# Fitting a nanobody to a C-deglycosylation enzyme

A surface that mixes oily side chains, charged groups and exposed loop backbone poses an awkward chemical problem. A binder has to cover the greasy parts closely while finding partners for the polar atoms it cuts off from water. This was the situation on the beta subunit of a C-deglycosylation enzyme from Intrasporangiaceae.

The target sequence, which may be one domain of that subunit: MGWELREDALGAAPRGFSLRVGLPWMRSLPLSCVLQLAVTIDGRRLSDTDLRVRLHGLERSLTELAASTEWWFVQDRLVVTGPLDVCHGREHEVEVSMQLLLPYLSAGPGQAAVLPFQLRRRLRLGDSTHPGTFRDVS

The starting binder, a 118-residue nanobody: EVQLQESGGGLVQAGGSLRLSCAASGSTISDKDMGWYRQAPGKQREVVAVINDEGRTFYVDSVKGRFTISRDNAKNTVYLQMNSLKPEDTAVYYCNVLKDFGEPPSEWGKGTLVTVSS

Predicted starting complex, target first:
């Protein structure tokens, strides 16, 4: 849990929030394997059309993920942005849900595994940095 | 080429426990991600639990909190501890190695039958 949504995952963006999300799987995946990505903050689910996703400097809408050729590596953080203001010094209840297409788990020919993942954490909006420190949870 | 042998299945009453073993030979599995799968009568084989080479685990929701996957690399073996068994857990259980993206899975072994009576 902690490595997918680190303590400093929630940040400010010019017109709302940014949220850094670690891959909730143990192997790198193409972005085209990320399905039904959703973000909820303090019980308010962001509209799919309001969300933007950035990886390796390239920003795209949710509908553009299926055509992406980029890989989400296990060290990467996917940056999700949206138009909801968050308050400094307050904890926010953050939920990220997605389905992942996981070909690694195929149990037979032509069979694909699509599994749900839900990440939930209370996060503060802050600008503090913890260089060289990682929290690793299994 | 790795050979996998499942064992430990049997008949158990609901609420009971079983421990499955997946013994590997022909190659070490210490650097492999391993999975347990099951196939119930008339259904497709499905993933149950996964463990990576560093010990990180994943469970499907239907078994979370009841099943525990573990590994003993010195014995080249993966385990599935199944507690609080339910009739819907009745299936043939298989282990296998998770392959790289786009590769087919390894050949399946015979599996081990688990029958949970009500």
């Amino acid at each position: 849990m902690g490595w997918e949504l680190r303590e400093d995952a929630l940040g400010a963006a010019p017109r709302g929030f940014s949220l850094r999300v670690g891959l909730p799987w143990m192997r790198s995946l193409p972005l085209s394997c990320v399905l039904q990505l959703a973000v909820t903050i303090d019980g308010r689910r962001l509209s799919d059309t309001d969300l933007r996703v950035r990886l390796h400097g390239l920003e795209r809408s949710l509908t553009e993920l299926a055509a992406s050729t980029e890989w989400w590596f296990v060290q990467d953080r996917l940056v999700v942005t949206g138009p909801l203001d968050v308050c400094h010094g307050r904890e926010h209840e953050v939920e990220v849900s997605m389905q992942l297409l996981l070909p690694y788990l195929s149990a037979g020919p032509g069979q694909a595994a699509v599994l749900p993942f839900q990440l939930r954490r209370r996060l503060r909006l802050g600008d503090s940095t913890h260089p060289g420190t990682f929290r690793d949870v299994s | 080429e790795v050979q996998l042998q499942e064992s430990g299945g049997g008949l158990v009453q609901a609420g009971g426990s079983l421990r499955l073993s997946c013994a590997a030979s022909g190659s070490t599995i210490s650097d492999k991600d391993m999975g347990w799968y099951r196939q119930a009568p008339g259904k497709q084989r499905e993933v149950v639990a996964v463990i990576n080479d560093e010990g990180r685990t994943f469970y499907v929701d239907s078994v979370k909190g009841r099943f525990t996957i573990s590994r003993d690399n010195a014995k080249n073996t993966v385990y599935l501890q199944m507690n609080s068994l339910k009739p819907e857990d009745t299936a043939v259980y298989y282990c296998n190695v998770l392959k790289d993206f786009g590769e087919p899975p390894s050949e399946w072994g015979k599996g081990t039958l688990v029958t949970v009576s009500s």

Numbering is sequential along each chain and follows no antibody scheme. All structures were computed, and every verdict on binding came from scoring those models, with nothing measured.

In the starting model, the nanobody used its three binding loops, CDR1 to CDR3, and several framework residues. A script chose the mutations, and each mutant was built on and compared with the reference, meaning the best design up to that point.

1. Together, p.Asp33Ile, p.Asn52Phe and p.Phe101Met were predicted to make the binder far less sticky toward the target. In the reference, Asp33 formed a salt bridge with target Arg27, Asn52 lay against target Met26, and Phe101 nestled among the target's Pro30, Cys33, Trp71, Pro103 and Tyr104. The mutant had no reliable pose, so the lost charge, lost ring and added bulk were all suspects. The starting design remained the reference.

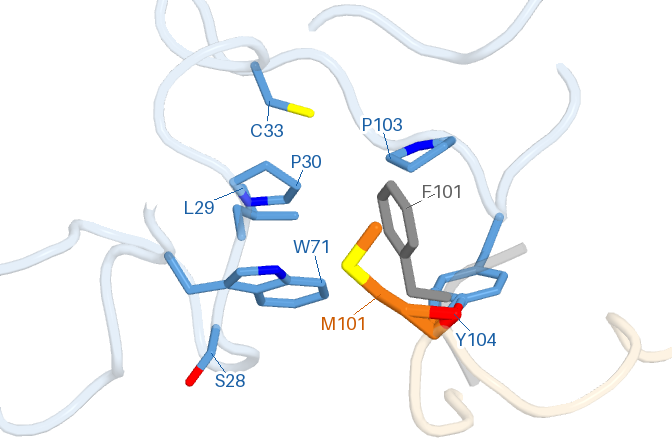
The p.Phe101Met site, with the old side chain in gray, the new one in orange, and target residues including Pro30, Trp71 and Tyr104 in blue. Dashes in these pictures mark polar contacts in a single prediction; the description keeps to bonds found in a majority of the models.

2. For p.Arg56Tyr, p.Leu98Glu and p.Phe101Ile, predicted binding was far lower. Arg56 in CDR2 had touched target Trp3 and paired with target Glu4. Leu98 in CDR3 had rested against the target's Tyr104 and Leu105, its backbone hydrogen-bonded to target Arg27. A carboxylate in that greasy spot may have been costly, but the mutant could not be placed with confidence and was dropped.

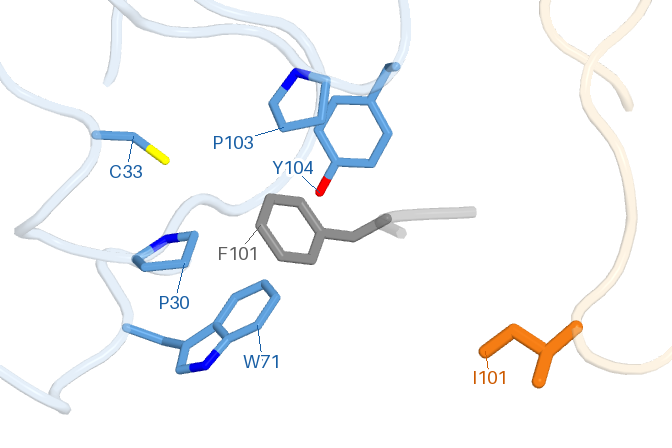
The p.Phe101Ile mutation overlaid on the reference pose, near target Pro30, Cys33, Trp71, Pro103 and Tyr104.

3. On p.Phe58Leu, the computed call was far worse. This CDR2 ring had sat against the target's Trp25, Leu115 and Phe117. Leucine is also hydrophobic, yet no convincing pose emerged, which suggested that the patch needed the size or flat face of an aromatic ring. Phe58 stayed.

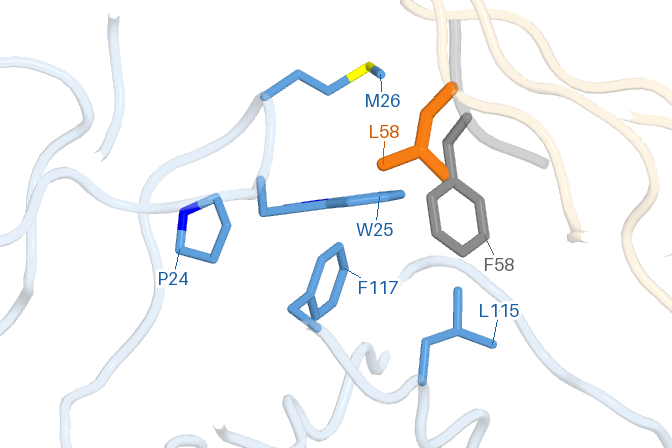
The p.Phe58Leu site beside target Trp25, Met26, Leu115 and Phe117.

4. Combining p.Asp33Glu, p.Leu98Met and p.Phe101Val left the modelled binder much less sticky. Glutamate kept the charge that had paired with target Arg27, and methionine remained oily, while valine offered far less surface to the pocket around target Trp71. That shrinkage was a plausible cause, although no dependable pose supported it. The reference was unchanged.

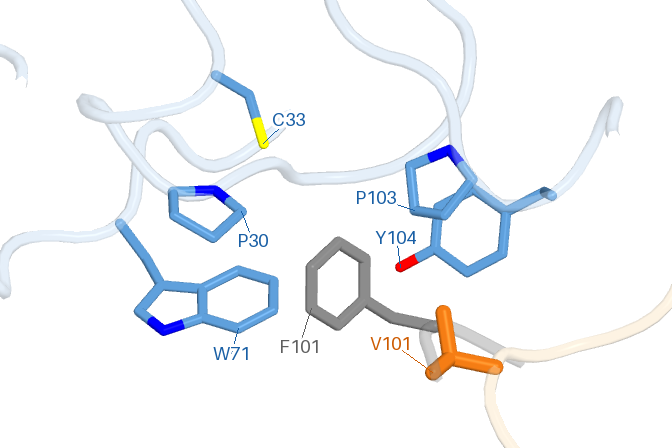
The p.Phe101Val site among target Pro30, Cys33, Trp71, Pro103 and Tyr104.

5. With p.Asp33Gly, p.Val50Ser and p.Arg56Gly, expected binding was much lower. These mutations removed the binder's salt-bridge partners for target Arg27 and Glu4, and put a hydroxyl where valine had met target Met26. Two new glycines may also have loosened the loops. The binding geometry was uncertain, and none of the mutations was kept.

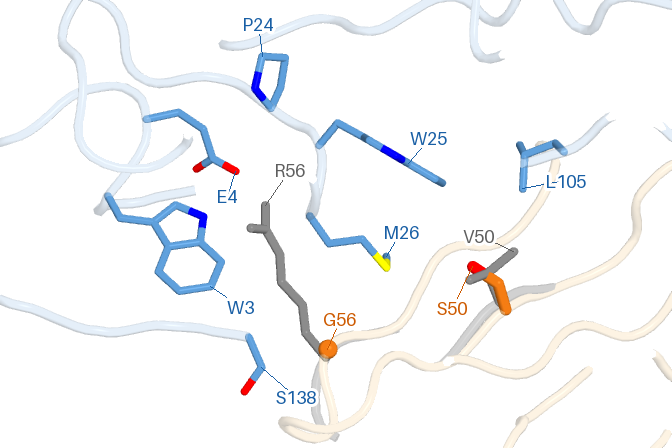
The p.Arg56Gly and p.Val50Ser mutations overlaid on the reference pose, with target Trp3, Glu4, Met26 and Leu105.

6. For p.Asn52Gln, p.Arg56Gly and p.Phe101Asn, the predicted verdict was worse. Binder Gln52 gained a hydrogen bond to the backbone of target Met26, binder Asp53 paired with target Arg27, and binder Pro104 met target Ser106. However, Asn101 held no steady contact, Gly56 only grazed target Met26, and binder Val50 lost its hold on that methionine. The backbone bonds from binder Leu98 and Lys99 to target Arg27 also vanished. The gains apparently failed to cover the losses, and the reference stood.

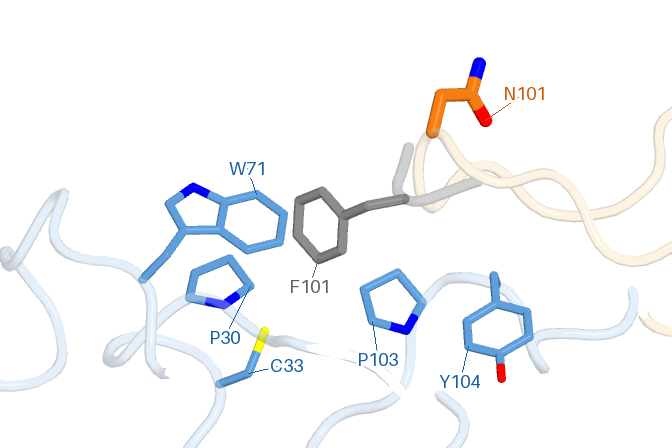
The p.Phe101Asn site with target Pro30, Cys33, Trp71, Pro103 and Tyr104.

7. Alone, p.Val50Ala rendered the binder less sticky in the prediction. Valine in CDR2 had leaned on target Met26, and trimming two methyl groups left no trustworthy pose. Even this small hydrophobic contact seemed to count, so valine was retained.

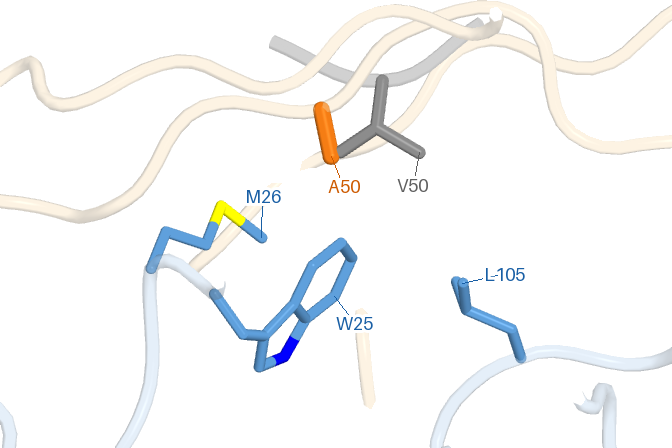
The p.Val50Ala site near target Trp25, Met26 and Leu105.

8. For p.Asp33Glu, p.Asp100Trp and p.Phe101Trp, computed binding was lower. Asp100 in CDR3 had only brushed the target's Arg27 and Tyr104, whereas Phe101 was already well surrounded. Adjacent tryptophans may have crowded the loop, or the longer glutamate may have paired poorly with target Arg27. No firm pose settled the question, and the mutant was set aside.

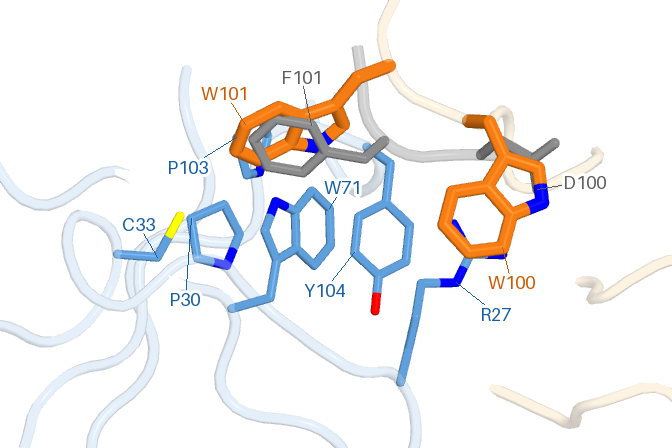
The p.Phe101Trp and p.Asp100Trp sites with target Arg27, Pro30, Trp71 and Tyr104.

9. The combination of p.Asp33Glu, p.Arg56Gly and p.Phe58Leu drew a predicted call of far worse. It lengthened the acid facing target Arg27, removed the partner of target Glu4 and took away the ring beside target Trp25. No clear pose remained. Given mutant 3, leucine at binder position 58 could have been enough to explain this. The reference held.

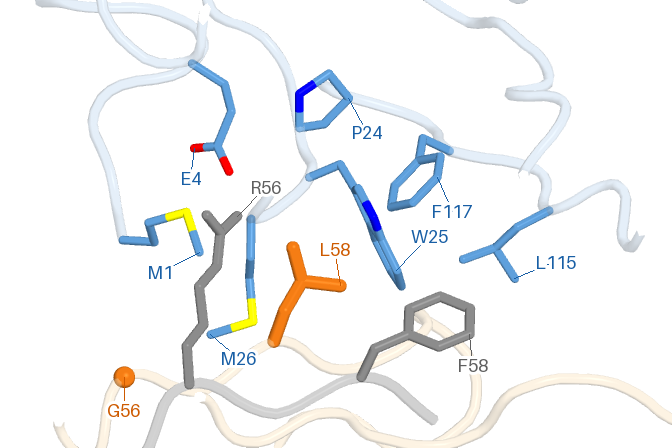
The p.Phe58Leu and p.Arg56Gly sites with target Glu4, Trp25, Leu115 and Phe117.

10. Introducing p.Arg56Val, p.Leu98Gln and p.Pro105Lys was predicted to leave the binder far less sticky. Pro105 in CDR3 had scarcely reached target Ser106, but it might have helped shape the loop. Valine could not pair with target Glu4, and glutamine brought polarity where leucine had covered target Tyr104 and Leu105. These effects could not be separated, and the mutant, which lacked a credible pose, was discarded.

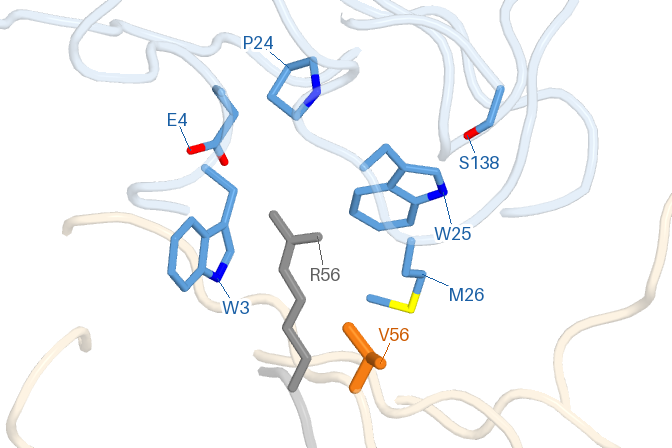
The p.Arg56Val site near target Trp3, Glu4, Trp25 and Met26.

11. For p.Phe58Asp, modelled binding was far lower. A short, charged side chain replaced the ring facing the target's Trp25, Leu115 and Phe117, and the binder could no longer be placed reliably. Like leucine, aspartate lacks an aromatic face, and burying its charge would probably add a further penalty. Phenylalanine stayed.

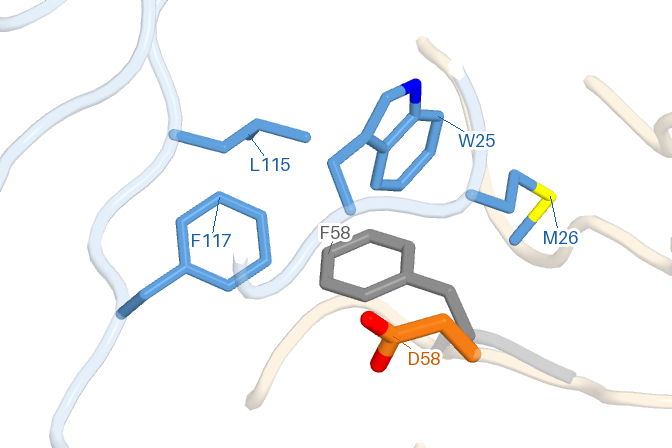
The p.Phe58Asp mutation overlaid on the reference pose, beside target Trp25, Met26, Leu115 and Phe117.

12. On p.Asn52Met, p.Lys99Gly and p.Gly102Tyr, the computed call was far better. Met52 in CDR2 lay across both Met26 and Arg27 of the target, where asparagine had reached only the former. In CDR3, Gly99 kept the backbone hydrogen bond to target Arg27, and Tyr102 lightly touched target Pro30 and Pro103. Binder Arg56 gave up its salt bridge with target Glu4 and settled against target Met26. In the framework, Gln44 met target Gln111, while Arg45 traded its bond to that residue for one to the backbone of target Ala107. Methionine's flexible, oily chain plausibly helped, but no mutation was tested alone. All three entered the new reference.

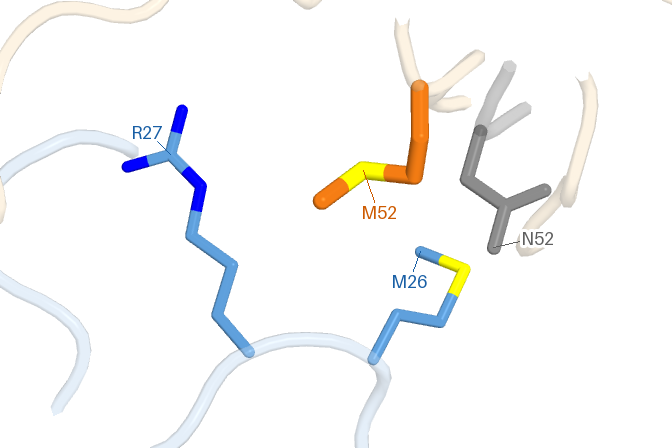
The p.Asn52Met site with target Met26 and Arg27.

13. Adding p.Asp100Pro made the modelled binder stickier. Proline merely skimmed the target's Arg27 and Tyr104, as aspartate had, so its direct contacts did not explain the gain. Elsewhere, binder Arg45 recovered its backbone hydrogen bond to target Gln111. Proline restricts backbone motion and may have held CDR3 in a useful shape. This mutant became the reference.

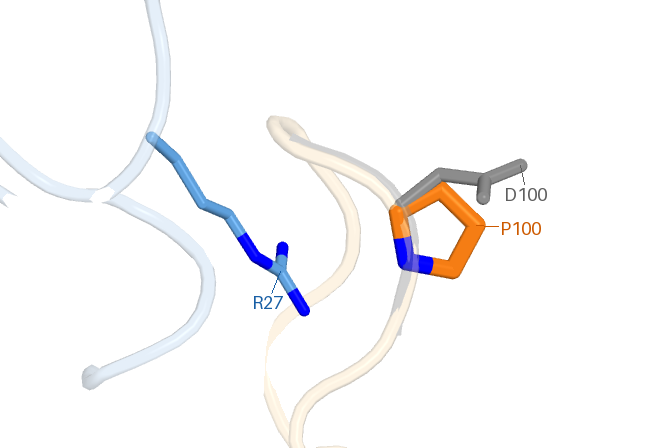
The p.Asp100Pro site beside target Arg27.

14. For p.Phe101Pro, predicted binding was far lower. In the reference, Phe101 contacted the target's Leu29, Pro30, Cys33, Trp71, Pro103 and Tyr104, and shared a backbone-to-backbone hydrogen bond with that tyrosine. Proline, with neither an aromatic ring nor a backbone NH, retained only target Trp71. Binder Leu98 also lost its bond to target Arg27. New packing by binder Tyr37 on target Leu105 and binder Tyr102 on target Pro30 evidently could not compensate, and the mutation was rejected.

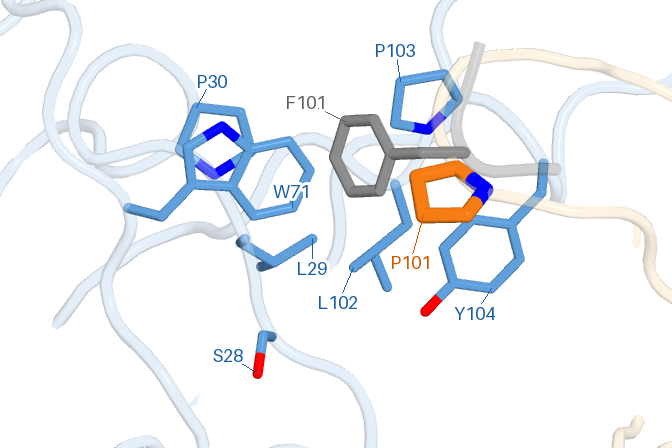
The p.Phe101Pro site among target Leu29, Pro30, Trp71, Pro103 and Tyr104.

15. With p.Leu98Trp, p.Tyr102Trp and p.Pro105Leu, the computed verdict was far worse. Binder Tyr102 and Pro105 had made only glancing contacts, whereas Leu98 had fitted against target Tyr104 and Leu105. Tryptophan may have been too bulky there, though the lack of a dependable pose left the cause open. The reference was kept.

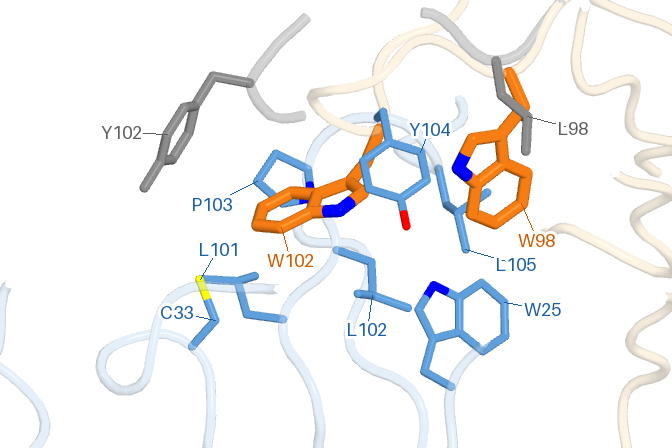
The p.Tyr102Trp and p.Leu98Trp mutations overlaid on the reference pose, with target Trp25, Pro103, Tyr104 and Leu105.

16. The p.Phe58Tyr mutation was predicted to leave the binder about as sticky as before. Tyrosine preserved the contacts with the target's Trp25, Leu115 and Phe117, though it lost the one phenylalanine had made with target Met26. Set beside the leucine and aspartate results, this pointed to the aromatic ring as the important feature. The hydroxyl brought no clear benefit, so Phe58 remained.

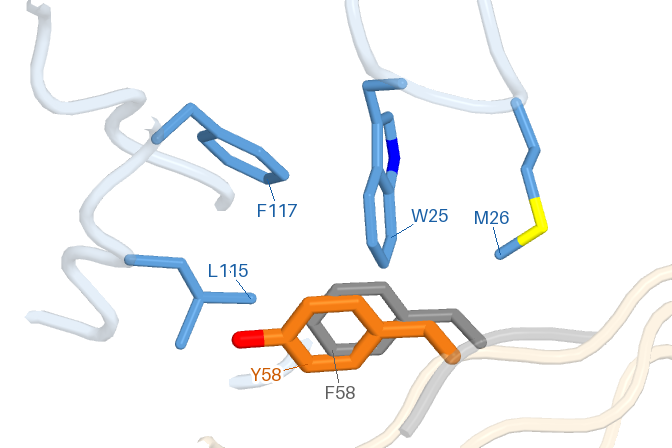
The p.Phe58Tyr site with target Trp25, Met26, Leu115 and Phe117.

The best design overall was mutant 13, carrying p.Asn52Met, p.Lys99Gly, p.Asp100Pro and p.Gly102Tyr. Its interface was modelled with confidence, and its predicted binding was far better than that of the starting nanobody.

Its sequence: EVQLQESGGGLVQAGGSLRLSCAASGSTISDKDMGWYRQAPGKQREVVAVIMDEGRTFYVDSVKGRFTISRDNAKNTVYLQMNSLKPEDTAVYYCNVLGPFYEPPSEWGKGTLVTVSS

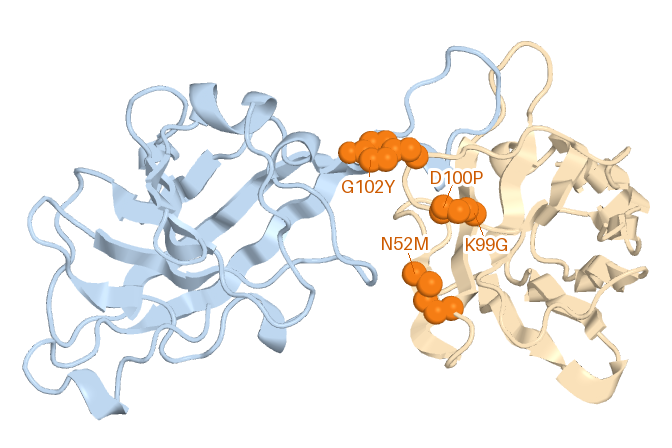
The whole final complex, with the target in pale blue, the binder in pale orange and the side chains that differ from the start as orange spheres.

For this target, the predictions favored two aromatic anchors on the binder. Phe101 filled the pocket around target Pro30, Trp71 and Tyr104, and phenylalanine or tyrosine at position 58 covered target Trp25, Leu115 and Phe117. The favored design also set hydrophobic Val50 and Met52 against target Met26, and Leu98 against target Tyr104 and Leu105. It met target Arg27 with the charge of Asp33 and the backbones of residues 98 and 99, while framework Tyr37, Arg45 and Trp108 gathered around target Ala107. Proline was preferred to aspartate at binder position 100, perhaps for loop shape.

The predictions argued most clearly against removing either aromatic anchor or shrinking binder Val50. Replacing binder Asp33 or Leu98 was also disfavored, though only ever in combination with other mutations. The salt bridge to target Glu4 appeared dispensable, since the best design did without it.